Scientist: Which surface of the bacterial repressor YtrA does this 81-residue minibinder cover?
The target sequence is: MLPFKVQFTQGRPVYEQVLFAAKKAIVCGQLKPGDAFPSVRVLSQELRINPNTAQKVSARLREEGLIEVKPGLGSIITESARALKSQKKELLERELERLVVEAKKLKLTEGDLQDAVRQHWKNLS
The starting binder is: MIEVTLISVKKNDDGTYAATLDLVLNGEKLPPLAPVFKKGASEEEILQNLQLWMSVEEQNAFNGDEKLKKRIISEIKKRIQ

In silico complex, binder last:
């Protein structure tokens, strides 16, 4: 059994969906520092996904400092993530721009986005 | 108590390498590991990827056999250069 849920939707890569679900669980405190994170084999079995995809997810979480492999203990949620300057820049410059383009395509206002951001920030605290 | 055997290493279209490793723990065959490595991955990166795949029990047995660990890492490193 996995310590977090993934709700798959069509049209998005499996990798991105699993990675997001894991990060969300960590950010919202569902997975706390010191908690066990499933092995690649368990993750792929429980989610019924390609093991290579499960490995990519786990490796990315480790790269971002959200999990670490401790000898004899397996993969463990870390006490702190390392926020690289390049990751912040990528988020604020590239990812956010993609969001704004899509929002304008859907005829959302700037206020709509601001309200939604505030709501999500509050809910994930 | 653990036996680990590198069965194959295959280069993927994206330049990464897919390995297959068989595991026998206390005489019982376990599901294989199928880790993927970047070209030229360091020994530390190889170990970390193997550990991401292993259960706690498999890790305990693997880490307890330093000769096996060094041999498997070396075998993989040779194949992913």

Colleague: It covers a helical patch, including the target's Val40, Arg41, Gln55 and Arg62, and the neighbouring strands and loop from Val69 to Gly74. All structures and binding effects here are inferred by computation, not observed. Each round edits the baseline, meaning the best design so far.

Scientist: What's the effect of Q59F on binding?

Colleague: Negative, as predicted. The binder's Gln59, in its second helix, only grazes the target's Val69, Lys70 and Gly74. With phenylalanine, the binder has no reliable placement, perhaps because a rigid ring fits poorly there.

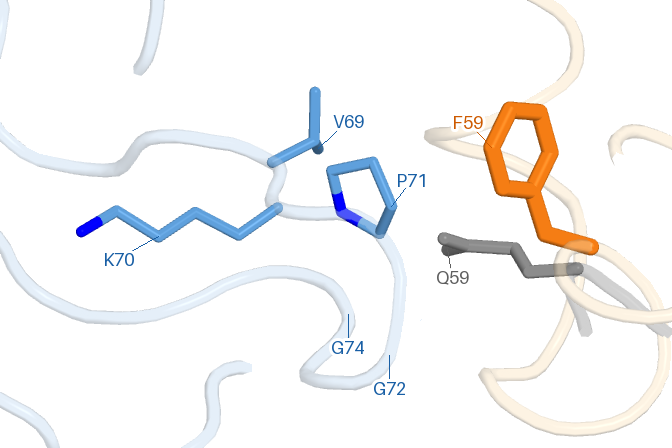
Q59F is shown by the target's Val69 to Gly72 and Gly74, with the old side chain gray, the new one orange and target residues blue. Each close-up shows one of several predicted models, with close polar atoms joined by dashes; the discussion ignores those that don't recur across predictions.

Scientist: What does L33Q do to affinity?

Colleague: It reduces predicted affinity. The binder's loop residue Leu33 just brushes the target's Arg41, and the glutamine variant finds no convincing position. So faint a contact doesn't explain the loss.

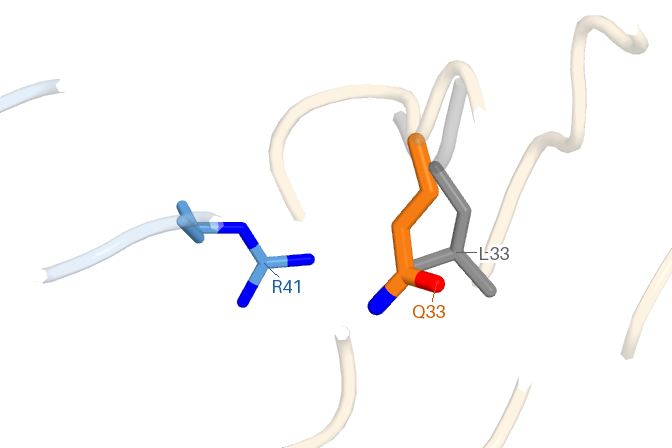
L33Q is shown beside the target's Arg41.

Scientist: Is A34Y/Q48E/Q59M a stronger binder than the baseline, or a weaker one?

Colleague: Neither; predicted binding is about equivalent. In the binder's first helix, Glu48 replaces glutamine's hydrogen bond to the target's Arg62 with a salt bridge. Met59 settles against the target's Val69 and Gly74, while the loop's Tyr34 only skims its Gln55. The new contacts bring no net gain, so the baseline stays.

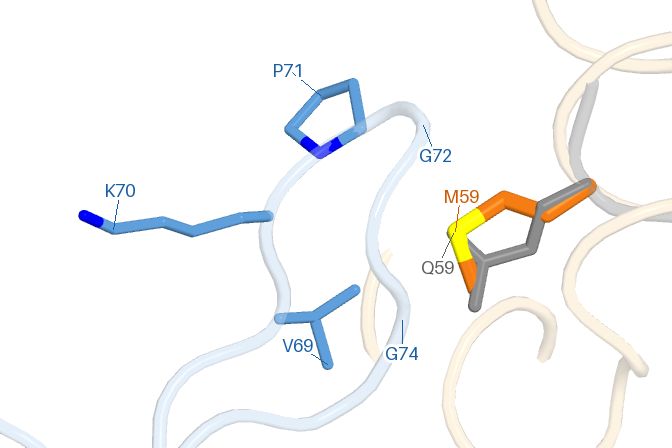
Q59M is shown with the target's Val69 to Gly72 and Gly74.

Scientist: How does P35Y/L52Q/E58D affect recognition of the target?

Colleague: Predicted recognition suffers badly, and no dependable arrangement emerges. In the baseline, the binder's Leu52 rests on the target's Ser58 and Ala59 and shares a backbone hydrogen bond with its Val40. The binder's Glu58 pairs with the target's Arg41, and its Pro35 grazes the target's Gln55. Making Leu52 polar, shortening the acid or loosening the loop could each be responsible.

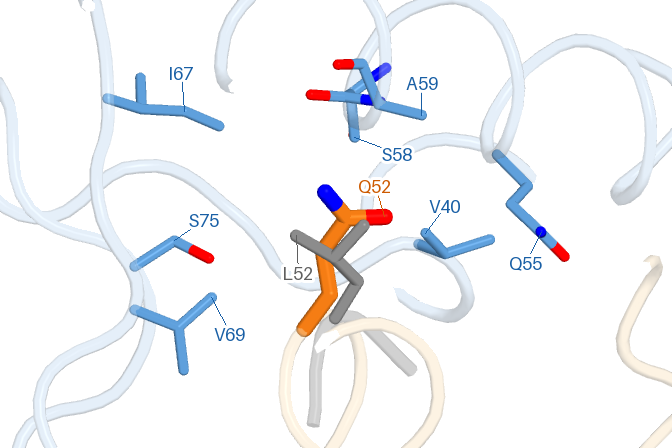
L52Q, laid onto the earlier design's pose, is shown with target residues including Val40, Ser58 and Ala59.

Scientist: Is L52A/E58S/Q59A worth pursuing?

Colleague: No, it's predicted to bind far worse, with no trustworthy placement. The edits remove most of the binder's Leu52 side chain and the charge that pairs with the target's Arg41, and trim Gln59. Their separate costs are unknown.

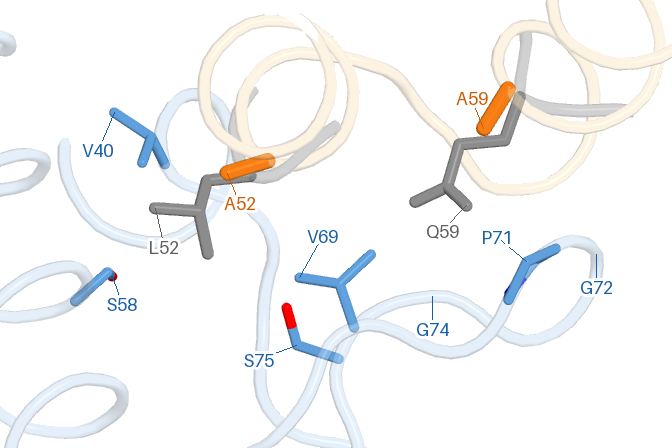
L52A and Q59A, laid onto the earlier design's pose, are shown with target residues including Val40, Ser58 and Val69.

Scientist: Should W53L be considered a gain-of-binding variant?

Colleague: No, it loses heavily in predicted binding. Trp53, in the binder's first helix, lies against the target's Val40 and Pro51 and hydrogen-bonds to its Gln55. Leucine is smaller and has no side-chain donor, and the complex becomes uncertain.

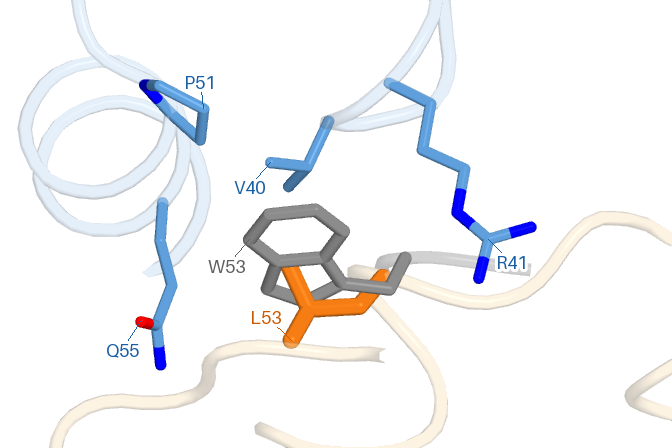
W53L is shown with the target's Val40, Arg41, Pro51 and Gln55.

Scientist: And the effect of W53M, briefly?

Colleague: Strongly negative in the prediction, again without a settled position. Methionine is flexible and hydrophobic, but lacks tryptophan's broad face and ring NH. Greasiness alone apparently isn't enough here.

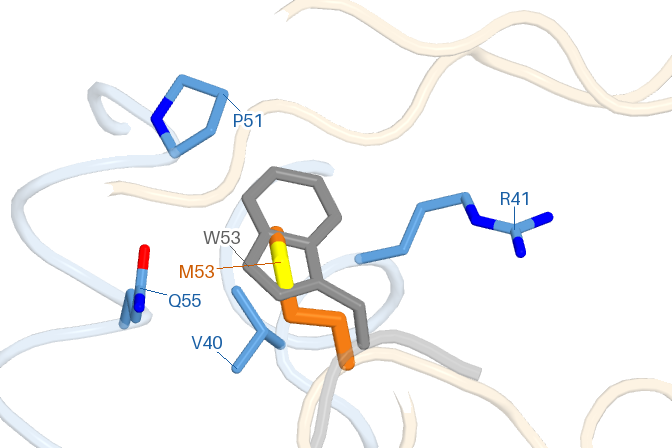
W53M is shown with the target's Val40, Arg41, Pro51 and Gln55.

Scientist: What does Q48D do to affinity?

Colleague: It leaves predicted affinity about the same. The binder's Asp48 still lies against the target's Arg62, with a salt bridge replacing the hydrogen bond. The cost of stripping water from the charges may offset their attraction. Gln48 stays.

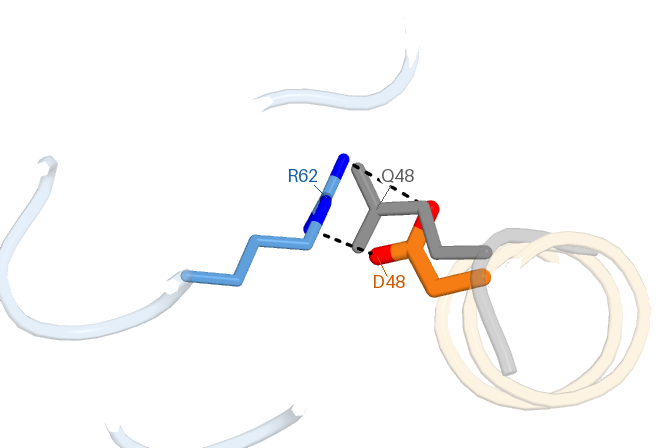
Q48D is shown beside the target's Arg62.

Scientist: Does L52E make a stronger binder or a weaker one?

Colleague: A much weaker one, by prediction, with no credible placement. A carboxylate probably suits the close packing against the target's Ser58 and Ala59 poorly. This edit stands alone, so it shows that the binder's position 52 matters in itself.

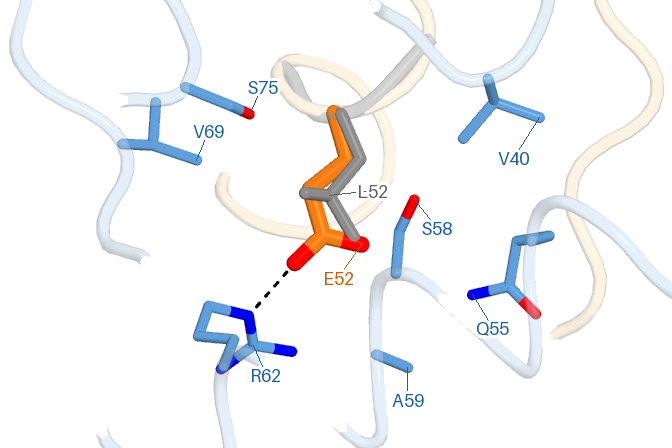
L52E is shown among target residues including Val40, Ser58, Ala59 and Arg62.

Scientist: What happens to recognition with N49H/Q51V/Q59E?

Colleague: Predicted recognition falls sharply, leaving the binder's position unresolved. In the baseline's first helix, Asn49 lightly touches the target's Gln55, and Gln51 leans on its Val69. Valine shortens that reach and is a poor helix former, but the new histidine or the charge at 59 could also be responsible.

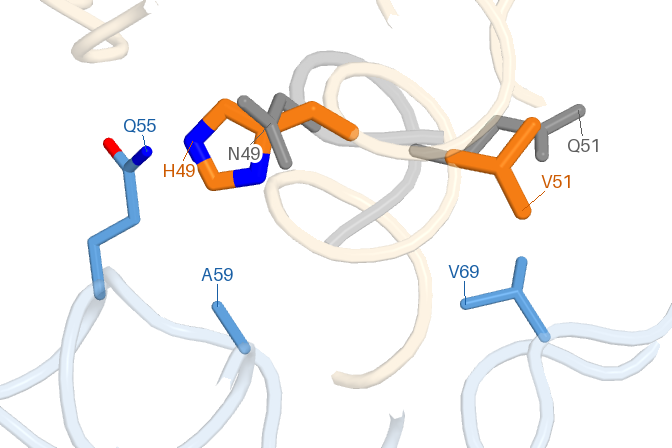
N49H and Q51V, laid onto the earlier design's pose, are shown with the target's Gln55, Ala59 and Val69.

Scientist: Is I7K/N49L/Q59T worth pursuing?

Colleague: Yes, it's predicted to bind better, and becomes the baseline. The binder's Leu49 sits against the target's Gln55, which asparagine hardly reached. Thr59 gives up glutamine's faint contacts, and position 7, in the binder's first strand, has no lasting target contact before or after. Leucine's packing is a plausible cause, but the edits come together, so none can claim the gain.

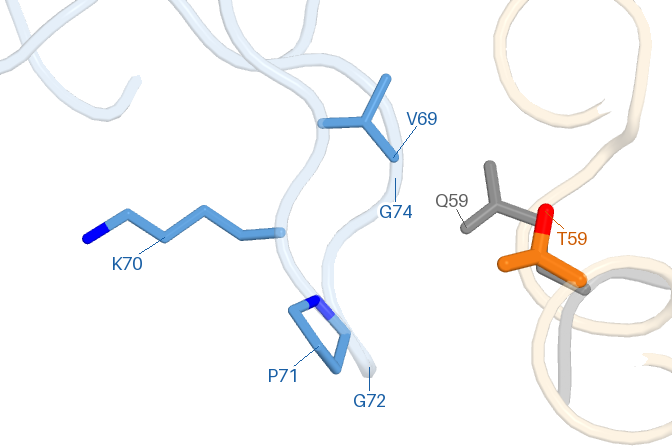
Q59T is shown with the target's Val69 to Gly72 and Gly74.

Scientist: Does P35Q count as a gain of binding?

Colleague: No, the predicted loss is large, with no reliable placement. The slight touch of the binder's Pro35 on the target's Gln55 can't explain that. Proline may instead shape the loop, whose Pro31 and Val36 make backbone hydrogen bonds to the target's Arg41 and Gln55.

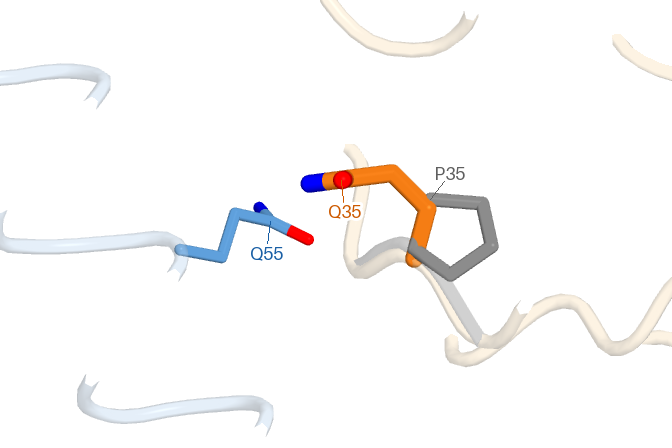
P35Q, laid onto the earlier design's pose, is shown near the target's Gln55.

Scientist: What's the effect of W53A?

Colleague: Negative, and heavily so in the prediction, which finds no firm arrangement. Alanine removes the ring that covers the target's Val40 and Pro51 and bonds to its Gln55. As with leucine and methionine, the likely loss is both shape and hydrogen bonding.

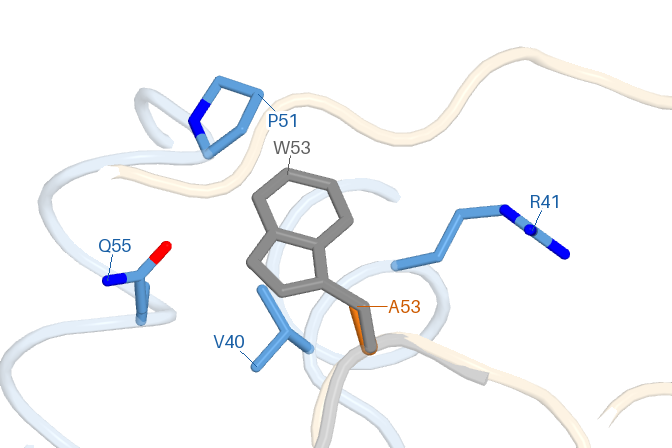
W53A is shown with the target's Val40, Arg41, Pro51 and Gln55.

Scientist: What does Q51F do to affinity?

Colleague: It raises predicted affinity, and joins the baseline. The binder's Phe51 keeps the contact with the target's Val69 and extends to its Pro71, both good nonpolar partners for a ring. The binder's second helix adjusts too. Thr59 takes over from Asn60 in hydrogen-bonding to the backbone of the target's Gly72, Asn60 rests against that glycine, and Asn63 meets the target's Pro71.

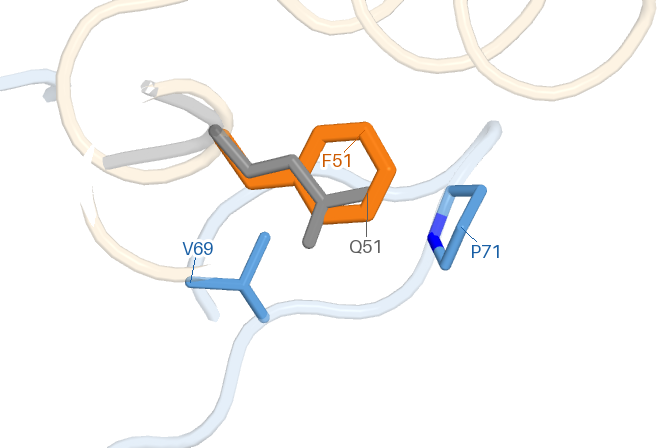
Q51F is shown with the target's Val69 and Pro71.

Scientist: Is T59Y stronger than that baseline, or weaker?

Colleague: Weaker, as modelled. The binder's Tyr59 lies on the target's Val69, Lys70 and Pro71, but the hydrogen bond to Gly72 passes back to the binder's Asn60. Phe51 and Asn63 lose the target's Pro71, and Asn60 loses its packing on Gly72. The ring seems to gain contacts at its neighbours' expense.

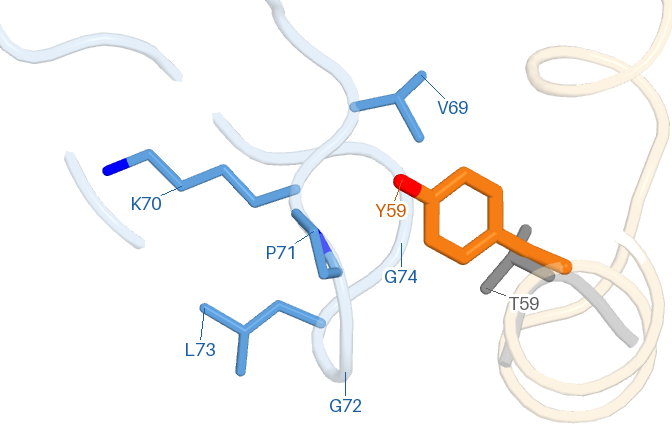
T59Y is shown with the target's Val69 to Gly74.

Scientist: How does L49Q affect recognition?

Colleague: Predicted recognition suffers greatly. The binder's Leu49 nestles against the target's Gln55, whereas glutamine only skims Gln55 and Ala59. This suggests that nonpolar packing matters here, even against a polar residue, whose side chain has a hydrocarbon stem.

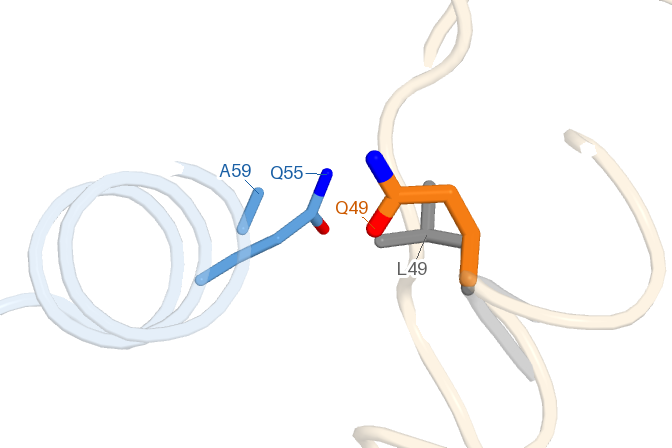
L49Q is shown with the target's Gln55 and Ala59.

Scientist: Is L23F/L33V/Q48R worth pursuing?

Colleague: No, predicted binding is far worse. The binder's Arg48 still touches the target's Arg62, but puts like charges together where there was a hydrogen bond. In the binder's second strand, Phe23 loses leucine's faint contact with the target's Arg41, while Val33 still grazes it. Repulsion is a reasonable suspect, though it isn't isolated.

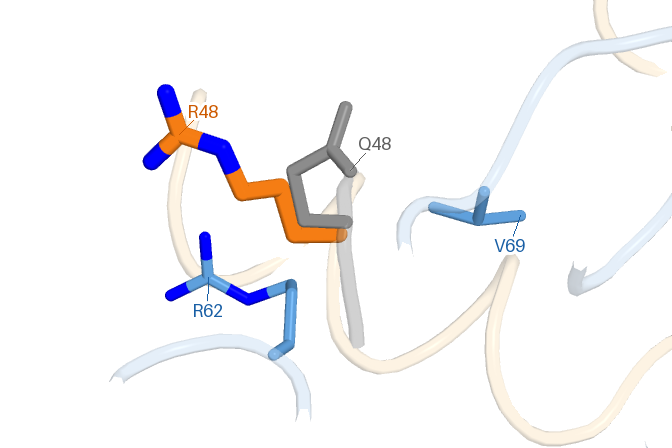
Q48R is shown with the target's Arg62 and Val69.

Scientist: Which design comes out best overall?

Colleague: The one carrying I7K/N49L/Q51F/Q59T. It's predicted to bind far better than the start, with a confidently modelled interface.
Its sequence is: MIEVTLKSVKKNDDGTYAATLDLVLNGEKLPPLAPVFKKGASEEEILQLLFLWMSVEETNAFNGDEKLKKRIISEIKKRIQ

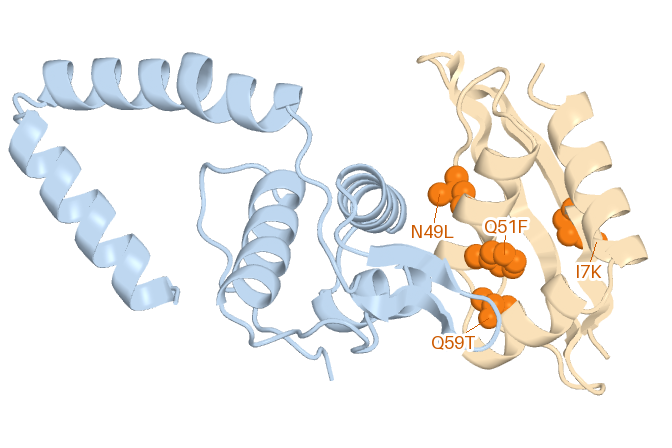
The final complex shows the target in pale blue and the binder in pale orange, with side chains that differ from the start as orange spheres.

Scientist: So what does this target want from a binder?

Colleague: The predictions favor a hydrophobic face on the binder's first helix. That means Leu49 on the target's Gln55, Phe51 on its Val69 and Pro71, and Leu52 on its Ser58, Ala59 and Val69. Trp53 covers the target's Val40, Arg41 and Pro51 and hydrogen-bonds to its Gln55.

Around that face, they favor glutamine or an acid at binder position 48, opposite the target's Arg62, and a small hydrogen-bonding threonine at 59, by its Gly72. The binder's Val56, Asn60 and Asn63 also cover that target loop, and its Glu58 pairs with the target's Arg41, though none is edited alone.

They favor keeping the binder's Leu33 and Pro35 despite their slight contacts. The edits to avoid are smaller replacements for Trp53, glutamine at 49, an acid at 52, aromatic rings at 59 and, less certainly, a positive charge at 48.